Designing a minibinder against HypA

An exposed β-strand poses a chemical problem: its backbone needs hydrogen-bond partners, while the side chains around it mix grease with charge. This site on HypA, a hydrogenase maturation factor from the PVC group, offered such a strand, a neighbouring helix and a patch of loops. All structures and outcomes here came from prediction, with nothing measured at the bench.

Target sequence: MHELSLMENTLAIVFEEARRHGSDRVTGLRMRVGSMSGVVPEALEFAFEALTEGTPAAGAKLYIERIPLACYCSACGNEFEPPPHSFECPVCKTPSMDIRKGRELEIISIEVP

Starting binder: RFIILRYRPKKKHMSLKDLKIMLRSFLRYLARPGLSRRARRKATREAREIIRQIREVLESGDPDGHWGEPEIIEVRPVQ

Co-folded model of the target and the binder:
């Protein structure tokens, strides 16, 4: 599963950075996931729970900030969230390929005791 | 206590699915009557760029635009 492999790689980084900062435990992980990242947050949450059991992150909380798709309409000079299955500005109907938000896949912070 | 960890994933392109939706939006727009010459020219340029990206995705054999190994951008403690 794509999200399982992603979480494995993420946790390896998380554990290494926690260790470098003097912690053998992780109590929280905060991530930002865009709607166009290709990552399903529910699958990521499942992977997190499954992969943290029996590790320094056992019992840790995963916080996911979900970022909706945002495009920029140059005709209107504003950002917009396109309607489903579309990249069209809802005001002027001009399509946009200028994606400003929604492609994120980021670790933001690691919480330690 | 928190450790700020930001990374930029190595996702090289949009998925084929999303590129197709985007192209359809531009083609629908280009099919409208009454577009100014300037608007039509700009949208045509943009549609050609989307087609170029679709071609690259098809040649890559990676239609979903998979995330590669993360690249860490910033690491610092926050007190």
């Amino acid at each position: 599963m794509h999200e399982l492999s992603l979480m494995e790689n993420t946790l390896a980084i998380v554990f290494e950075e926690a260790r470098r900062h003097g912690s053998d435990r992780v109590t929280g992980l905060r991530m930002r996931v865009g709607s166009m990242s290709g990552v399903v947050p529910e699958a990521l949450e499942f992977a997190f729970e499954a992969l943290t059991e029996g590790t320094p992150a056992a019992g840790a909380k995963l916080y996911i900030e979900r970022i909706p798709l945002a495009c920029y309409c140059s005709a209107c000079g504003n950002e917009f969230e396109p309607p489903p299955h579309s990249f069209e500005c809802p005001v002027c109907k001009t399509p946009s390929m200028d994606i400003r938000k929604g492609r994120e896949l980021e670790i933001i912070s690691i919480e330690v005791p | 206590r928190f450790i700020i960890l930001r990374y930029r994933p190595k996702k090289k392109h949009m998925s084929l699915k999303d590129l197709k939706i985007m192209l359809r939006s531009f083609l629908r727009y280009l099919a409208r009557p009454g577009l100014s010459r300037r608007a039509r020219r700009k949208a045509t340029r943009e549609a050609r760029e989307i087609i170029r990206q679709i071609r690259e995705v098809l040649e890559s054999g990676d239609p979903d635009g998979h995330w590669g190994e993360p690249e860490i951008i910033e690491v610092r403690p926050v007190q």

The 79-residue binder began with its first strand paired to HypA's I108–V112 and its first helix against the target's H85–M97 loops. Below, target residues are marked as HypA's or the target's; all others are the binder's.

1. Our model estimated that I4→P + R6→L + I50→Q + I72→F left binding about the same. On the second strand, F72 kept isoleucine's contact with HypA's I13 and added its L6. The other three positions only grazed the target before and after, so the starting design remained the running best.

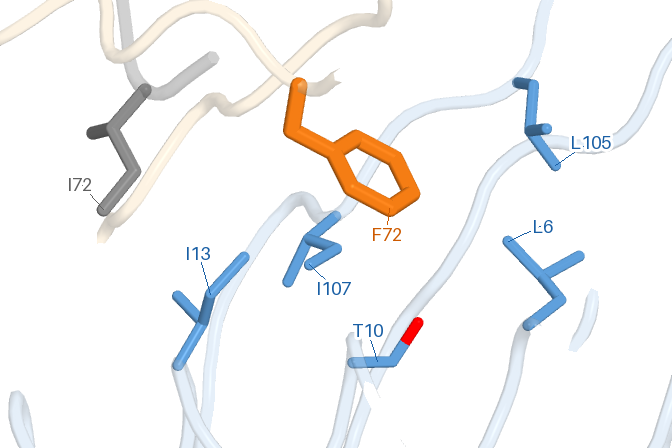
I72→F near HypA's L6 and I13, with the old binder overlaid on the new pose; old side chains are gray, new ones orange and target residues blue. Only one of the repeated predictions is pictured each time, with dashes for its possible hydrogen bonds; a bond that most other predictions lack is treated as absent in the text.

2. For I3→F + I4→V + L5→Q + E46→D, predicted affinity was essentially unchanged. Q5 traded leucine's hydrophobic contacts for a hydrogen bond to HypA's E17, which F3 also reached. Both kept their backbone pairing, which may have helped the strand tolerate the swaps.

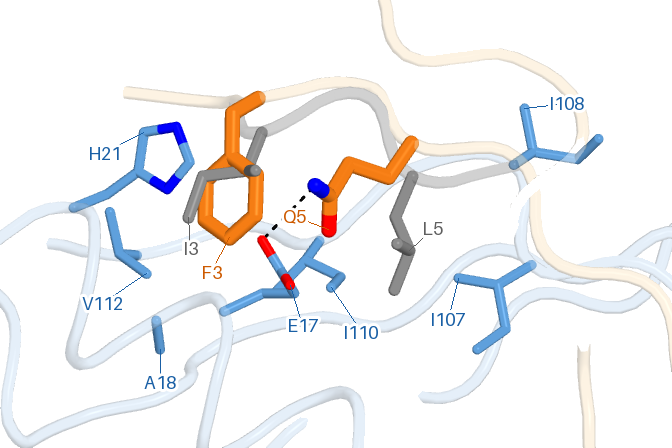
L5→Q and I3→F among HypA's E17, H21, I108 and I110.

3. The mutant R1→K + F2→M + R6→V + E49→M had a computed affinity similar to the running best. K1 held the same backbone bond to HypA's V112, M2 shifted from the target's E111 to S109, and M49 lay against its M97 as glutamate had.

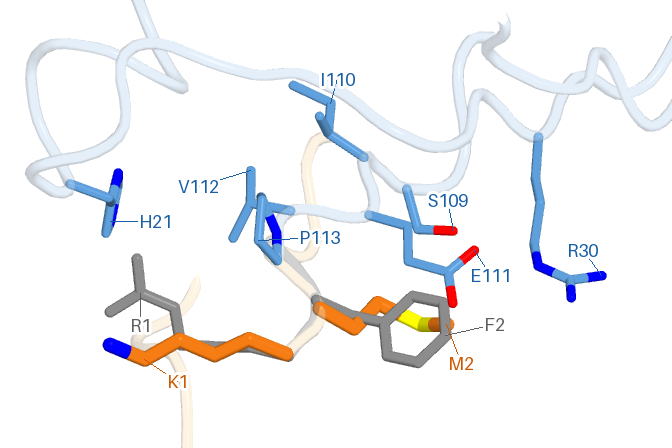
R1→K and F2→M beside HypA's S109, E111 and V112.

4. Under P9→W, interaction with the target was predicted to be favoured. Proline, late in the first strand, had touched only HypA's L105. Tryptophan reached the target's L6, I13 and I107 as well, and made a backbone hydrogen bond to its L105. Covering this hydrophobic patch and supplying the backbone NH that proline lacks probably both helped. This became the running best.

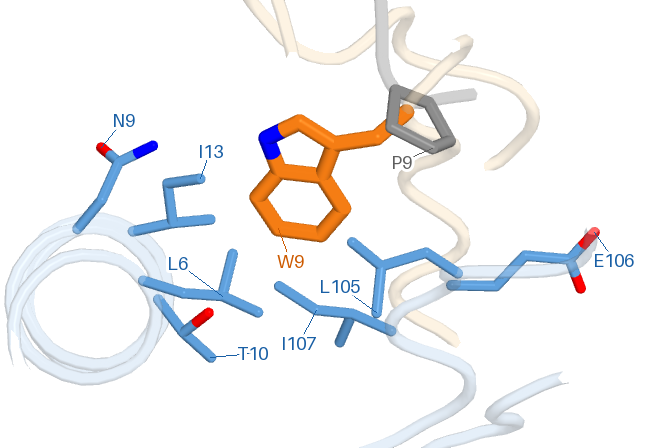
P9→W among HypA's L6, I13, L105 and I107.

5. The model estimated that R8→P + R28→Y + Y29→W + W67→F diminished binding. Removing the arginines broke salt bridges to HypA's E106 (from the first strand) and E88 (from the first helix). W29 added the target's K93, and F67 exchanged its H2 for M1. The lost charge pairs were plausible culprits, though neither was tested alone.

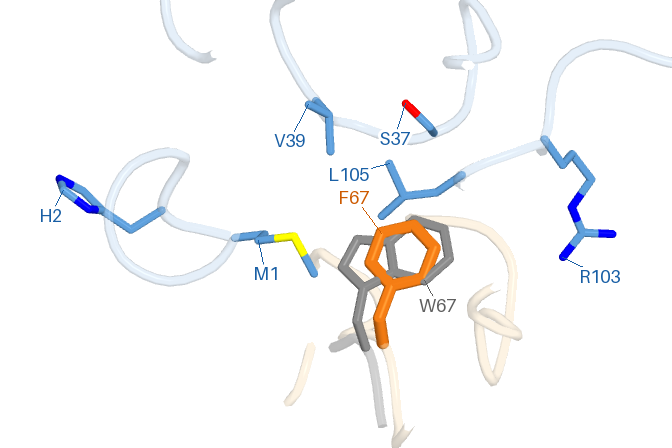
W67→F near HypA's M1, H2, S37 and L105.

6. F2→R left predicted affinity as it was. The side chain moved from HypA's E111 to S109 and came near the like-charged target residue R30. Position 2 seemed to contribute little through its side chain.

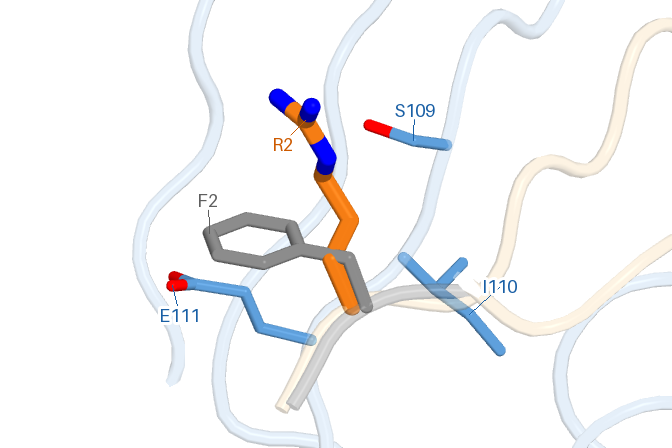
F2→R beside HypA's S109, I110 and E111.

7. With R6→F + F26→L + E46→D + V75→S, modelled affinity was lower than the running best. F6 could not keep arginine's salt bridge to HypA's E106. In the first helix, F26 had spanned the target's P95, S96 and M97, whereas leucine reached only P95. Either loss may have outweighed the new hydrogen bond from S75 to HypA's E17.

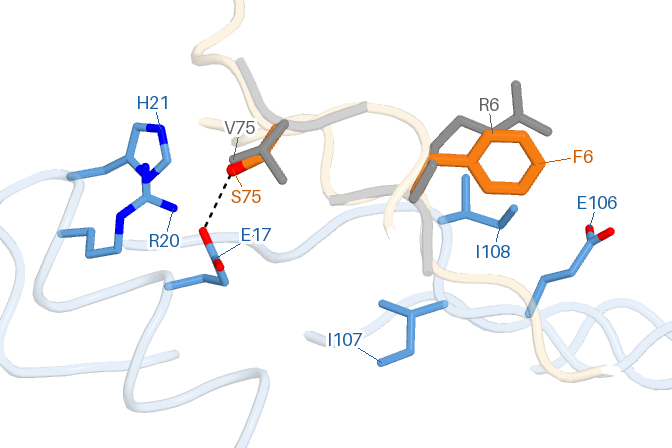
R6→F and V75→S with HypA's E17, E106 and I108.

8. Under E46→D alone, the computed interaction was unaffected. The shorter acid on the second helix still rested against HypA's M97, suggesting that this substitution had not driven the previous decline.

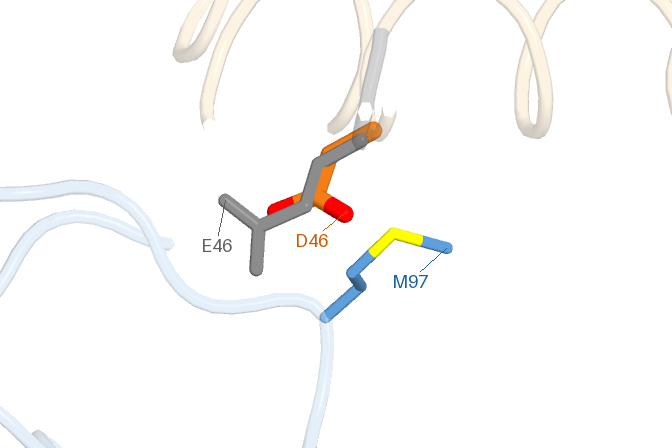
E46→D next to HypA's M97.

9. Our model estimated that S25→N weakened binding. Serine, in the first helix, had hydrogen-bonded to the backbone of HypA's F87. Asparagine still touched the target's E88 but lost that bond, and nearby I21 slipped off its S86. A small hydroxyl apparently suited this close approach better than a longer amide.

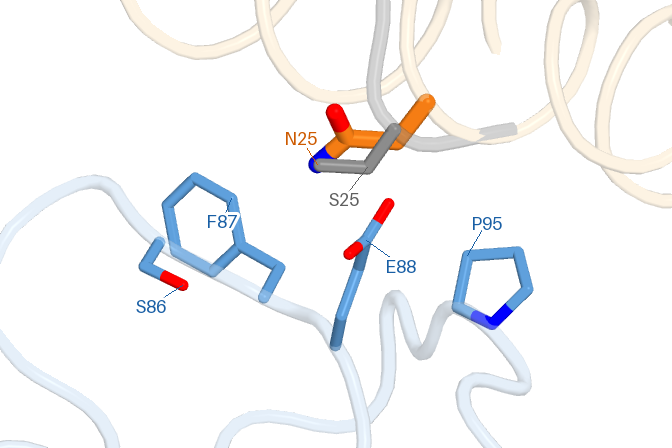
S25→N beside HypA's S86, F87 and E88.

10. I21→G reduced predicted affinity. Isoleucine had nestled against HypA's H85, S86 and F87, while glycine scarcely reached F87. The lost packing was the likely cause, although glycine can also destabilize a helix.

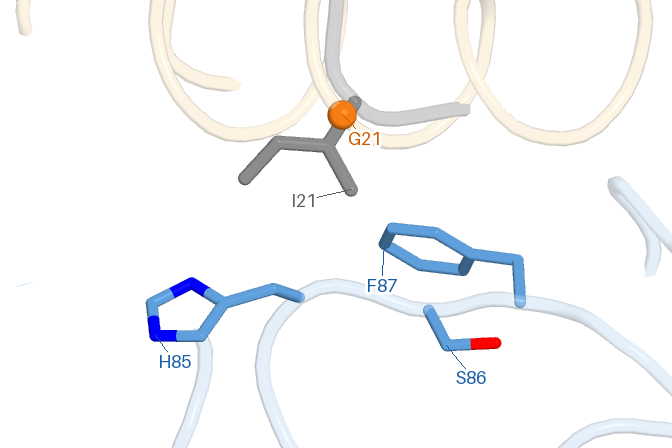
I21→G facing HypA's H85, S86 and F87.

11. For F2→L, modelled affinity was on a par with the running best. Like methionine and arginine before it, leucine contacted HypA's S109 instead of E111, again pointing to a permissive position.

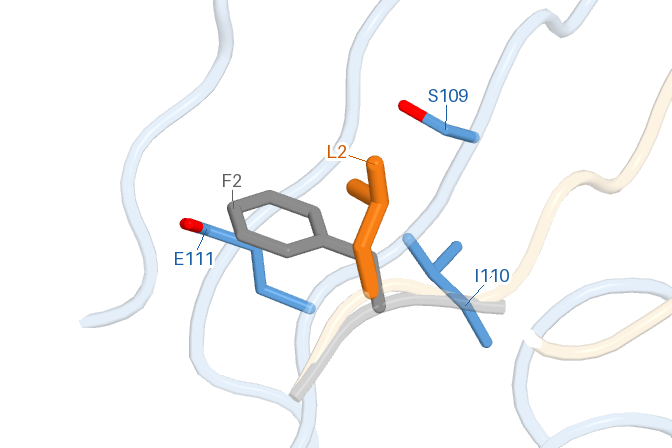
F2→L alongside HypA's S109 and E111.

12. Under Y7→E + Y29→L + E46→N + Q53→H, the interaction was predicted to be disfavoured. Y7 had lain against HypA's E17 and hydrogen-bonded to it; glutamate did neither and brought a like charge. L29 kept the target's P95 but lost T94, N46 stayed on its M97, and H53 made no lasting contact. Either tyrosine could have mattered.

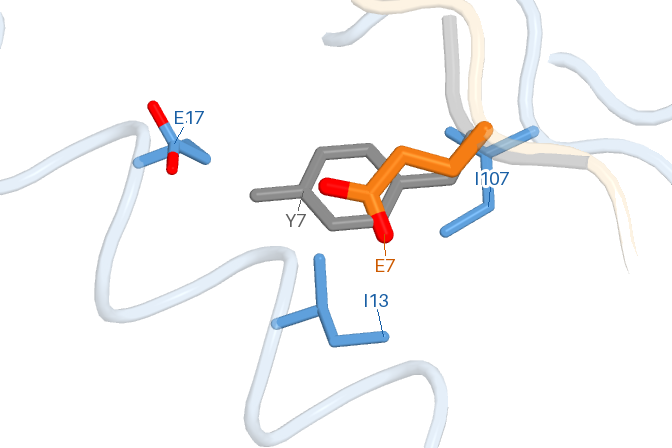
Y7→E near HypA's I13, E17 and I107.

13. The model estimated that W67→H made no real difference to binding. In this loop, histidine kept the contact with HypA's L105, lost its H2, and replaced packing on its S37 with a hydrogen bond to that residue's backbone. The large ring appeared dispensable.

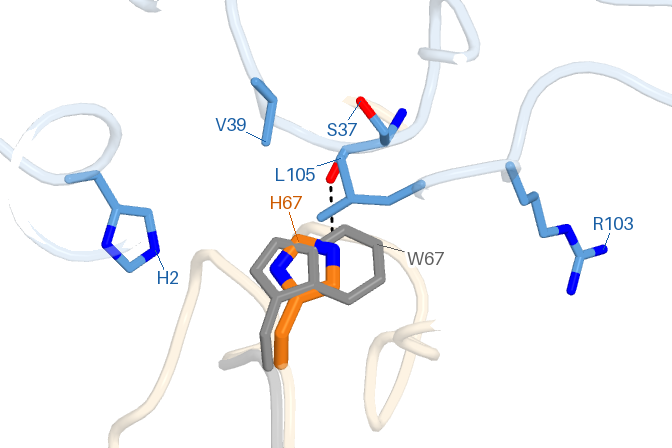
W67→H among HypA's H2, S37 and L105.

14. L5→V + K11→R + E46→D + W67→L improved predicted affinity. V5 lost HypA's V14 but kept E17, I107 and I110. R11 retained lysine's bond to the target's S37 backbone, D46 stayed on its M97, and L67 touched only its L105. Elsewhere, W9, Y29 and V75 gained HypA's T10, K93 and E17, respectively. The substituted residues' own contacts did not explain the gain, and none could be credited alone. All four were carried into the new running best.

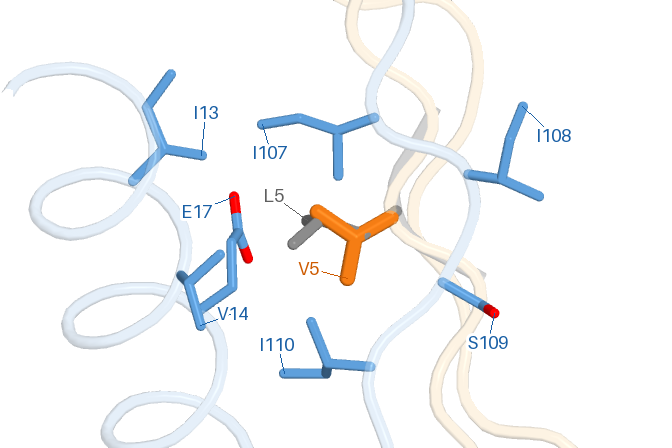
L5→V among HypA's V14, E17, I107 and I110.

15. With R11→E, computed affinity fell below the running best. This loop residue gained a salt bridge to HypA's R103 but lost its bond to the target's S37 backbone, and I3 and V5 shed some packing. Lysine and arginine can donate a hydrogen bond to a backbone carbonyl, and glutamate's inability to do so may explain the drop.

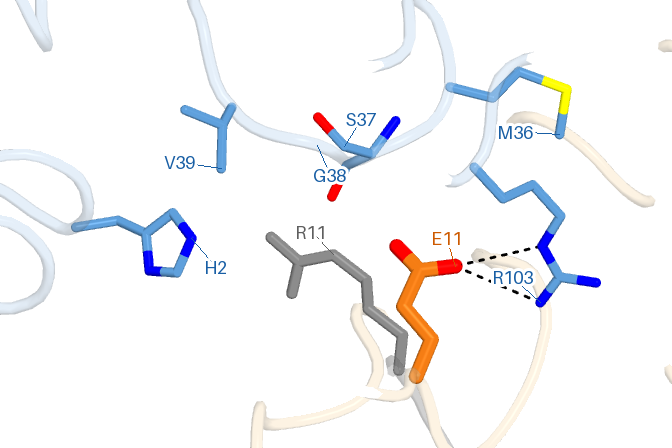
R11→E near HypA's S37 and R103.

16. Under R1→Q + R11→E + I21→T + S25→K, the interaction was predicted to be strongly disfavoured. Q1 lost arginine's bond to HypA's H21 backbone, and E11 again traded the target's S37 for R103. T21 barely reached HypA's H85 and F87, K25 lost the bond to its F87 backbone, and R28's salt bridge disappeared. Positions 11, 21 and 25 had each been sensitive alone, so the damage probably accumulated.

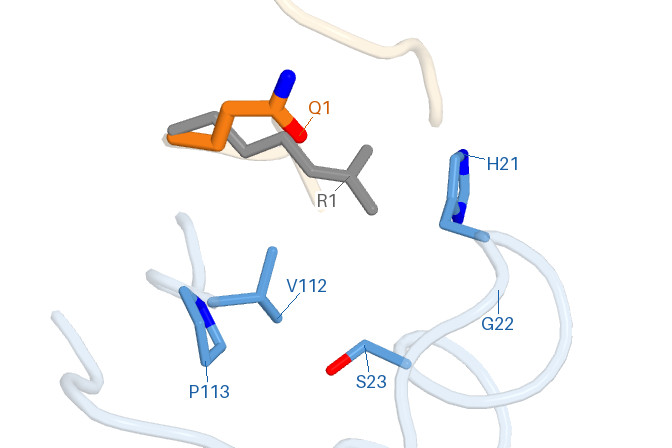
R1→Q beside HypA's H21 and V112.

The best design overall was mutant 14, carrying L5→V + P9→W + K11→R + E46→D + W67→L. Its interface was confidently modelled, and its predicted binding was far better than at the start.

Final binder: RFIIVRYRWKRKHMSLKDLKIMLRSFLRYLARPGLSRRARRKATRDAREIIRQIREVLESGDPDGHLGEPEIIEVRPVQ

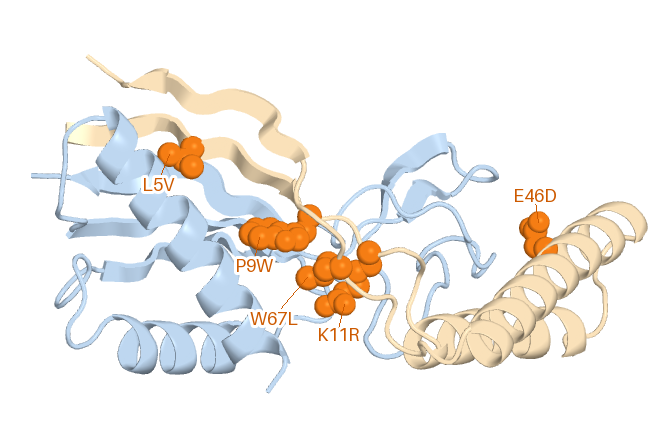
The final complex, with HypA pale blue, the binder pale orange and side chains that differ from the start shown as orange spheres.

The predictions favoured a first strand paired with HypA's L105–V112, with tryptophan at binder position 9 covering the target's L6, I13, L105 and I107. They also favoured a positively charged hydrogen-bond donor at 11 for HypA's S37 backbone, a hydrophobic side chain such as isoleucine at 21 for its H85 and F87, and a small serine at 25 for its F87 backbone.

Combined substitutions gave weaker support for keeping the binder's aromatics at 7, 26 and 29, and its arginines at 6, 8 and 28 opposite HypA's E106 and E88. Positions 2, 46 and 67 tolerated change. The choices to avoid, by these predictions, were proline at 9, an acid at 11, a smaller residue at 21 and a longer one at 25.